# Edits to a minibinder against UPF0145 protein PERMA_0324

The target was UPF0145 protein PERMA_0324 from Persephonella marina.

Target sequence: MIITTTDFIEGKKIRDYKGVVSKEAVIGVNIIRDVFAKVRDIVGGRSAAYEKELTNARNQILEELKEEARNLGANAVIGINFSYEMYQSMLLVSVWGTAVVVE

Starting binder sequence: SNIEAAVEELEEEMEFALDVLEAAKGSPDAEFILQLVKLGYSGYVMEILKEIGFDDEELINNFYEKLAKAKDMDEFEEVVEEFLEKLAEANN

Predicted structure:
Amino acid sequence: MIITTTDFIEGKKIRDYKGVVSKEAVIGVNIIRDVFAKVRDIVGGRSAAYEKELTNARNQILEELKEEARNLGANAVIGINFSYEMYQSMLLVSVWGTAVVVE
Amino acid sequence: SNIEAAVEELEEEMEFALDVLEAAKGSPDAEFILQLVKLGYSGYVMEILKEIGFDDEELINNFYEKLAKAKDMDEFEEVVEEFLEKLAEANN
């Protein structure tokens, strides 16, 4: 399933609009401490694996968003957007987009 | 309680955080990584301040409010450096 921040997918036409899809999650400080422990252990410090460890915390939310879109009969999600709100020991992550059928 | 040792540990953690942010420059994930670094650093501050019994709520809340508003690496560094300077000045 294709996901993009743009309102279109180059070379494809939107055949149907299936609706808005959205997911929210809260990331606690304890989860991030475990992630940073792994990041400290990576030799070389600036590899792509380093960024992968940090972004894995968000990837589950994106997979849930795709599954919601799939359940609506969509094959793509356009206009993906993220929102982050932090206070004290928590980070609220919100992701949304428009589920569509492209061909 | 040893404020001087706490400041040194928090400076080392700030340097690690800045290394992470520098490595993320230009990445499509840089904004998310900034939020994770802010969250992780704030948690480390909370742990260290608890260990040394530092409970100046006004100073702590001001730091957290400013940290939440930091929008890039430079702002993160400025907020943290200001906090650490004030913490060092609170040494009795």

All structures and effects on binding described here were computational predictions, not measurements.

## P28->E/L39->A

The predicted affinity of the P28->E/L39->A candidate rose far above that of the starting design. In binder helix 2, L39 had rested against target I27, V29, I32, S89 and M90, whereas A39 met target M86. Loop position 28 made no consistent contact before or after. Binder S27 gained a hydrogen bond to target E51, binder F32 and L36 reached target L91 and F36, respectively, and binder E47 lost its salt bridge to target R33. The smaller alanine may have let the helix settle differently, although neither edit was tested alone. This candidate became the current lead.

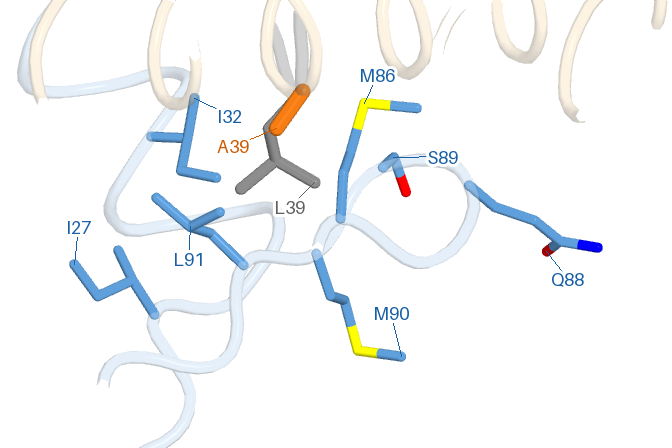
Binder L39->A beside target I27, I32, M86, Q88, S89, M90 and L91, with the old side chain in gray, the new one in orange and target residues in blue. Only one of the repeated predictions is pictured each time, with dashes for its possible hydrogen bonds; some don't hold up in repeat predictions, and the text doesn't count them.

## F16->E/I33->Y

For binding to the target, F16->E/I33->Y was predicted to be highly detrimental. In the current lead, F16 in helix 1 lay against target F36, V39 and R40, and I33 in helix 2 against target E51 and L54. The candidate could not be placed reliably on the target. Either charge on a largely nonpolar patch or crowding by tyrosine could have been responsible, and neither edit was kept.

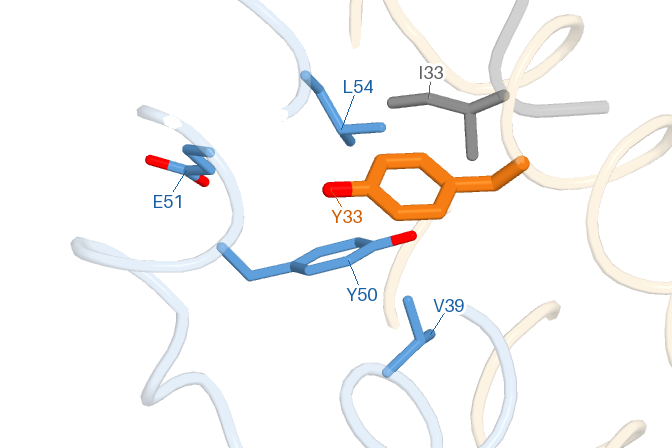
Binder I33->Y with target V39, Y50, E51 and L54.

## L36->Q/G40->F

L36->Q/G40->F, compared with the current lead, was predicted to reduce affinity sharply. Binder L36 had contacted the hydrophobic target residues I32, F36 and L54, while G40, a turn further along helix 2, grazed target I32 and F36. No dependable bound arrangement emerged. Glutamine may have brought a polar amide into a nonpolar site, and phenylalanine may have lacked room. Both edits were discarded.

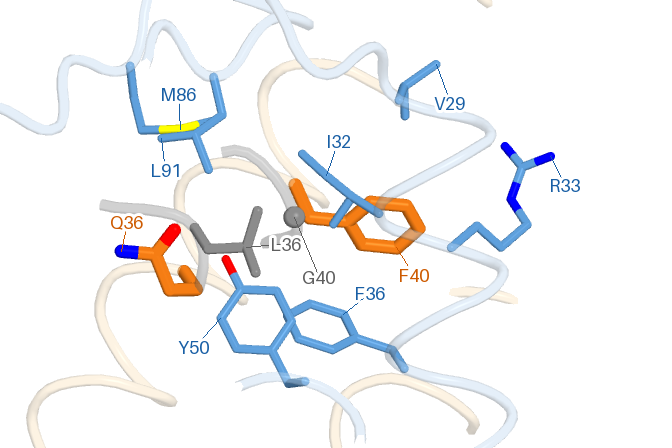
Binder L36->Q/G40->F among target V29, I32, R33, F36, Y50, M86 and L91.

## F32->Q/A39->K

With the current lead as the baseline, F32->Q/A39->K greatly lowered predicted affinity. In binder helix 2, F32 had nestled among target I27, T55, R58, Y84 and L91, and A39 against target M86. The candidate's placement was too uncertain to assign new contacts. Losing the ring and introducing a long, charged lysine were both plausible causes, and the lead was retained.

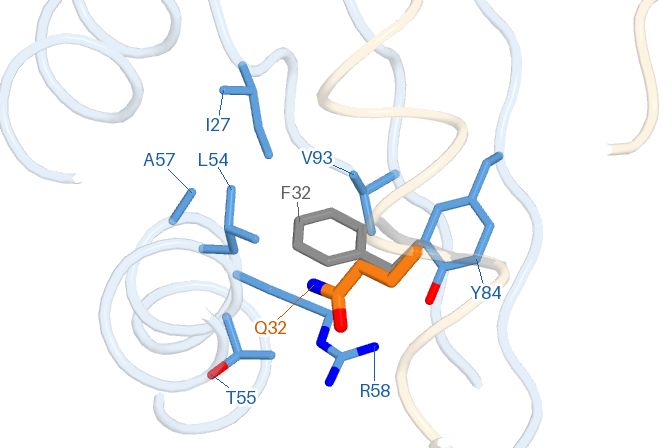
Binder F32->Q, superimposed on the earlier design's pose, with target I27, L54, T55, A57, R58, Y84 and V93.

## E31->H/L36->V

E31->H/L36->V made modelled binding much weaker. In binder helix 2, H31 lay against target Y84 just as glutamate had. Binder V36, however, reached only target L54, giving up leucine's contacts with target I32 and F36. This pointed to the shorter side chain at position 36, though the pair alone could not establish the cause. Neither edit was carried forward.

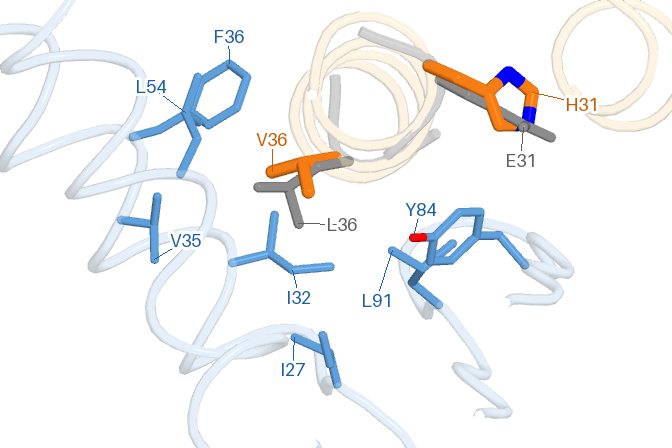
Binder E31->H/L36->V with target I27, I32, V35, F36, L54, Y84 and L91.

## E13->F/I33->F

In comparison to the current lead, the binder carrying E13->F/I33->F showed a large loss of predicted affinity. Binder E13 in helix 1 had formed a salt bridge with target R40, which phenylalanine cannot make, and I33 in helix 2 had adjoined target E51 and L54. No trustworthy complex was obtained, and the candidate was dropped. Both aromatic replacements at position 33 had now fared poorly, but each came with another edit.

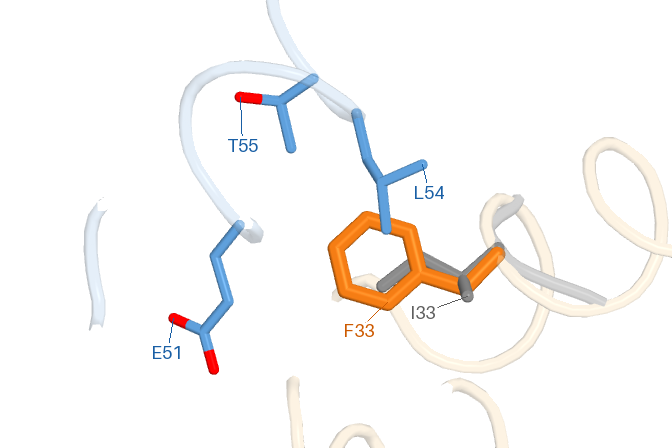
Binder I33->F beside target E51, L54 and T55.

## L36->V

The L36->V candidate's predicted affinity sank far below that of the current lead. Valine again kept target L54 but lost target I32 and F36, and a new contact between binder A39 and target I32 did not compensate. This edit was thus damaging without E31->H and was rejected. Because valine is also nonpolar, the site probably required leucine's reach, and valine's lower preference for helices may have added to the cost.

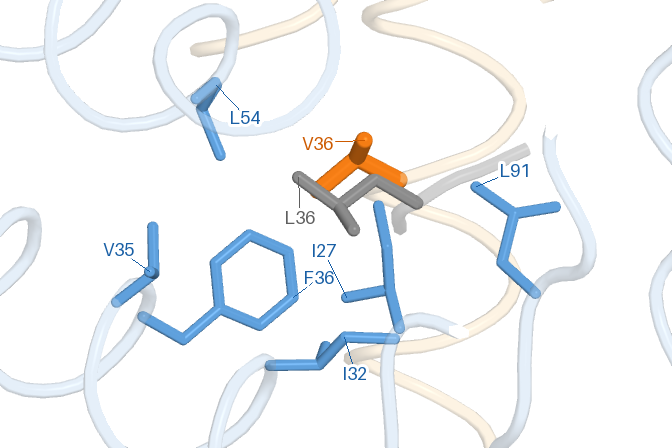
Binder L36->V with target I27, I32, V35, F36, L54 and L91.

## D29->A

In terms of predicted binding, D29->A was beneficial. In the loop between binder helices 1 and 2, D29 had contacted target T55 and formed a salt bridge with target R58. Alanine only brushed these residues and target E51, but binder E28 took over the bridge. Binder V20 also gained contact with target L54, and binder F32 with target V93. Removing a negative charge near target E51 may have eased repulsion and allowed a closer fit. The candidate became the current lead.

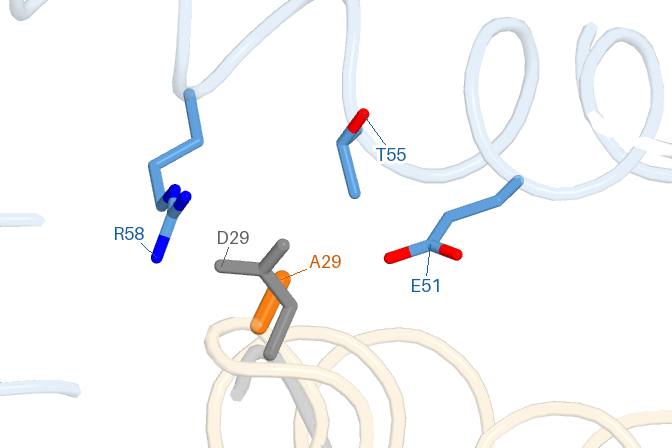
Binder D29->A beside target E51, T55 and R58.

## S27->A

S27->A was predicted to reduce affinity severely relative to the current lead. This serine in the binder loop had formed a hydrogen bond with target E51, and with alanine the binder's position on the target became uncertain. Since the edit removed only a hydroxyl, that group probably helped anchor or shape the loop. Serine was retained.

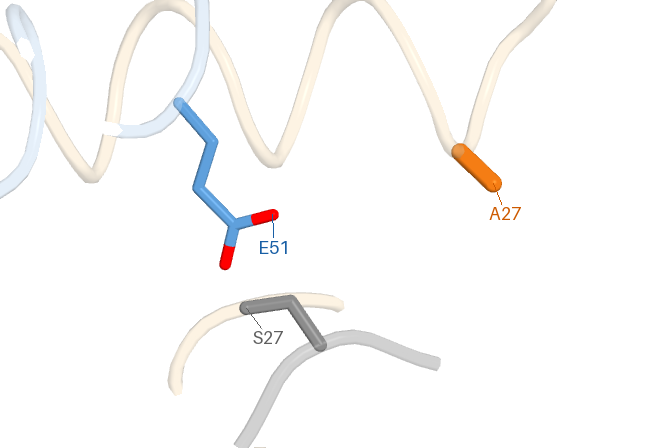
Binder S27->A, superimposed on the earlier design's pose, beside target E51.

## M46->L/Y64->F

Taking the current lead as the baseline, M46->L/Y64->F kept predicted affinity about level. Binder M46 in helix 2 had rested on target Q88, whereas leucine skimmed target S89, which binder A39 now also contacted. In helix 3, binder position 64 only grazed target M86 with either ring. These conservative edits appeared to be peripheral and were not adopted.

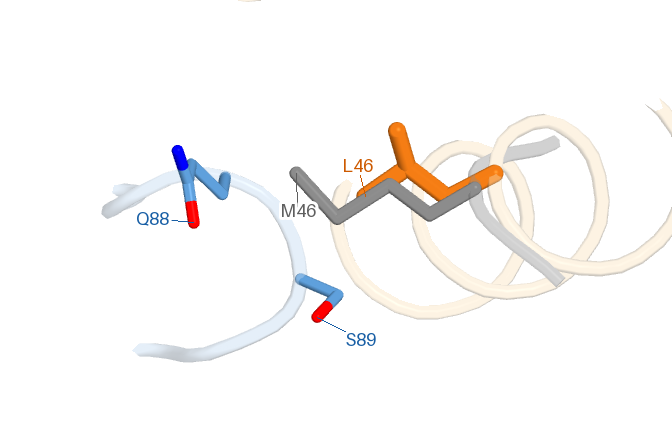
Binder M46->L near target Q88 and S89.

## A17->L/A68->Y

A17->L/A68->Y made predicted binding stronger. In binder helix 1, A17 had made no lasting contact, but leucine reached target F36. In helix 3, A68 had scarcely met target M86, whereas tyrosine lay against target E85 and M86 and formed a hydrogen bond with E85. Binder G43 gained a backbone hydrogen bond to target S89, while binder M46 left target Q88. Both larger side chains seemed to fill unused space, and they entered the current lead together.

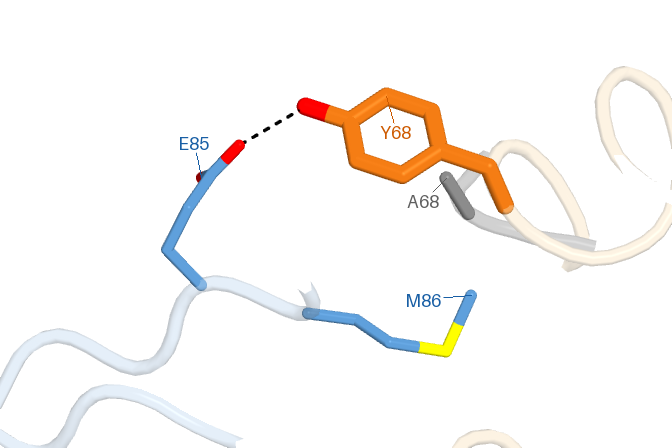
Binder A68->Y with target E85 and M86.

## F16->E

Compared with the current lead, the binder carrying F16->E showed a steep loss of computed affinity. Glutamate formed a salt bridge with target R40 but gave up the ring's packing against target F36, V39 and R40. The ion pair was apparently a poor substitute for covering this nonpolar surface. The edit was therefore harmful even without I33->Y, and binder F16 stayed.

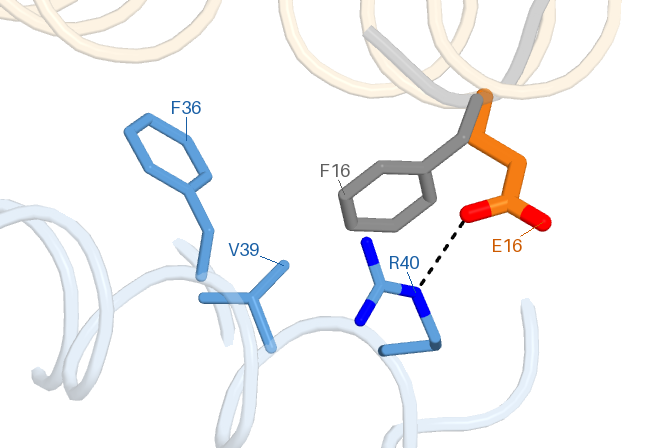
Binder F16->E beside target F36, V39 and R40.

## A29->D/Y68->A

The expected affinity of the A29->D/Y68->A candidate fell below that of the current lead. Binder D29 recovered its contact with target T55 and its salt bridge to target R58, but sat near the like charge of target E51, and binder E28 lost its own bridge. Binder A68 lost target E85 and hardly reached M86. Binder F32 and L36 also parted from target V93 and L91, respectively. Either reversion could have contributed, and neither was kept.

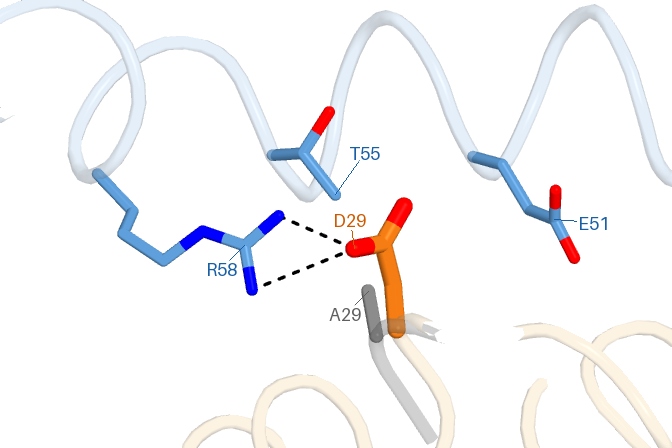
Binder A29->D with target E51, T55 and R58.

## L17->Y

As far as predicted binding went, L17->Y was roughly neutral. Tyrosine in binder helix 1 leaned on target F36 as leucine had, and its hydroxyl found no new target partner. The position seemed to accept either an aliphatic or an aromatic side chain. Leucine remained in the current lead.

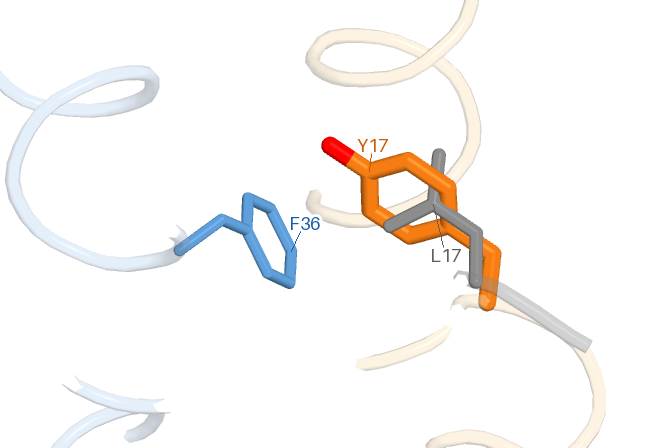
Binder L17->Y beside target F36.

## F32->V

F32->V, set against the current lead, was predicted to reduce affinity greatly. Binder F32 had spanned target I27, T55, R58, Y84, L91 and V93, touching both a helix and the strands. With valine, no convincing binding mode was found. Together with the earlier glutamine candidate, this suggested that the site needed the ring's size as well as its nonpolar character. Phenylalanine was kept.

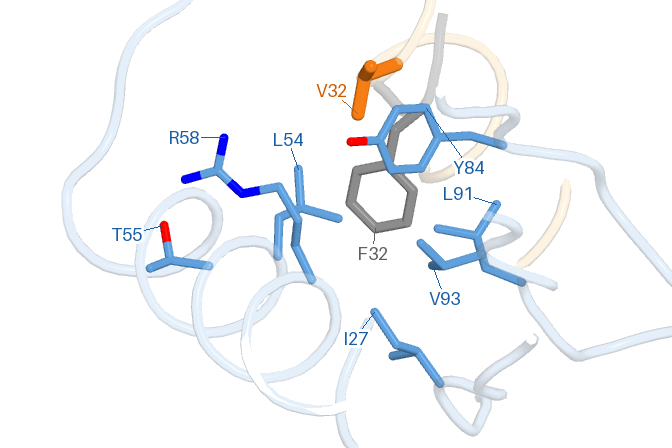
Binder F32->V among target I27, L54, T55, R58, Y84, L91 and V93.

## E28->P/Y68->S

Relative to the current lead, E28->P/Y68->S lowered predicted affinity. Proline in the binder loop lost the salt bridge to target R58, only brushing it and target E51. Serine in helix 3 no longer engaged target E85 and scarcely reached M86. The contact of binder L36 with target L91 and the backbone hydrogen bond between binder G43 and target S89 also disappeared. The cost could not be divided between the edits, and both were set aside.

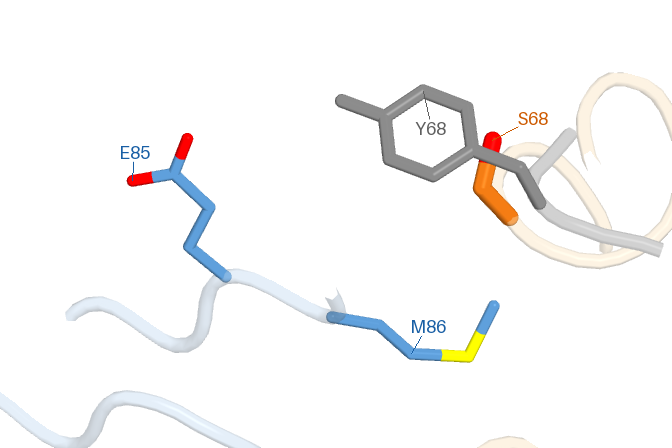
Binder Y68->S near target E85 and M86.

## E28->D/A29->S

E28->D/A29->S made little difference to modelled binding. The shorter binder D28 fell short of a salt bridge with target R58, but binder S29 rested on target E51 and formed hydrogen bonds with both E51 and R58. Binder V37 lost contact with target F36. The small, uncharged serine may have offset these losses through its new bonds. The current lead was unchanged.

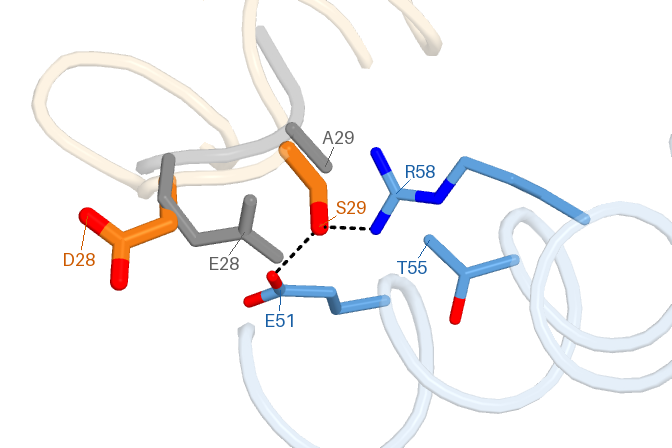
Binder E28->D/A29->S with target E51, T55 and R58.

## A29->H

In comparison to the current lead, the binder carrying A29->H showed a loss of predicted affinity. Where alanine had made only glancing contact, histidine pressed against target E51 and T55 and formed a hydrogen bond with target R58. However, the bridge from binder E28 to target R58 disappeared, as did the contacts of binder V20 and F32 with target L54 and V93, respectively. These were the interactions gained with D29->A, suggesting that histidine, like aspartate, hindered the surrounding fit. The edit was not kept.

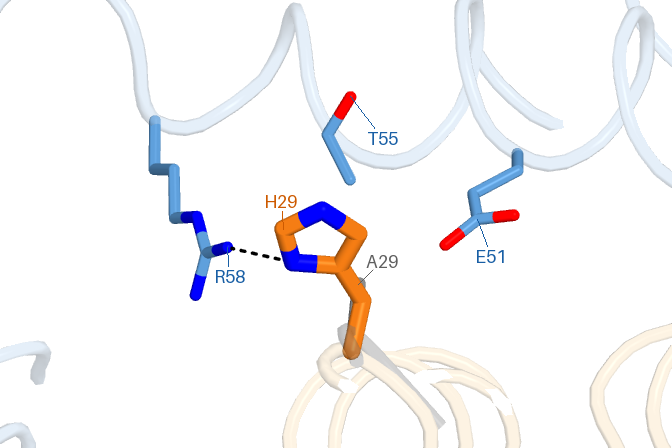
Binder A29->H beside target E51, T55 and R58.

## A17->L/P28->E/D29->A/L39->A/A68->Y

The best design overall carried these five edits. It had a confidently modelled interface and was predicted to bind far better than the starting design.

Final binder sequence: SNIEAAVEELEEEMEFLLDVLEAAKGSEAAEFILQLVKAGYSGYVMEILKEIGFDDEELINNFYEKLYKAKDMDEFEEVVEEFLEKLAEANN

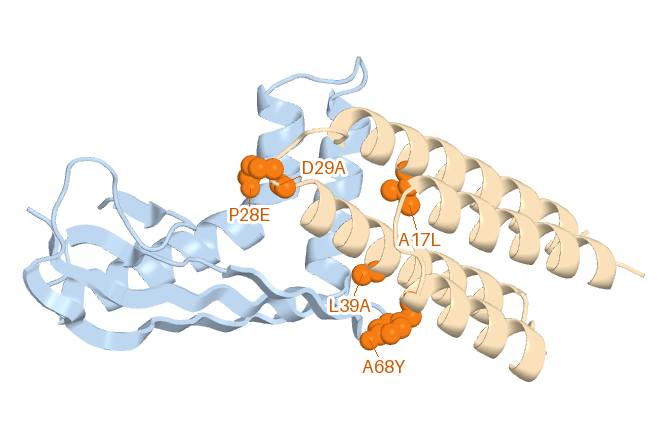
The whole final complex, with the target in pale blue, the binder in pale orange and side chains that differ from the start as orange spheres.

The predictions favored a hydrophobic core of binder F16 against target F36 and V39, binder F32 between the target's helix and strands, and binder L36 reaching target I32, F36 and L54. Single edits that charged position 16 or shortened position 32 or 36 were very costly. In the binder loop, the predictions favored the S27 hydroxyl facing target E51 and a small, uncharged residue at position 29, with target R58 engaged by binder E28 or S29.

Support for other binder positions came from paired edits. These favored alanine at 39, leucine at 17 against target F36 (where tyrosine later did about as well), and tyrosine at 68 against target E85 and M86. With the same caveat, the predictions disfavored aromatic residues at binder positions 13, 33 and 40, glutamine at 32 or 36, and lysine at 39. More directly, they argued against trading nonpolar packing for a salt bridge at position 16, and against aspartate or histidine at position 29, whose own contacts came at the expense of others.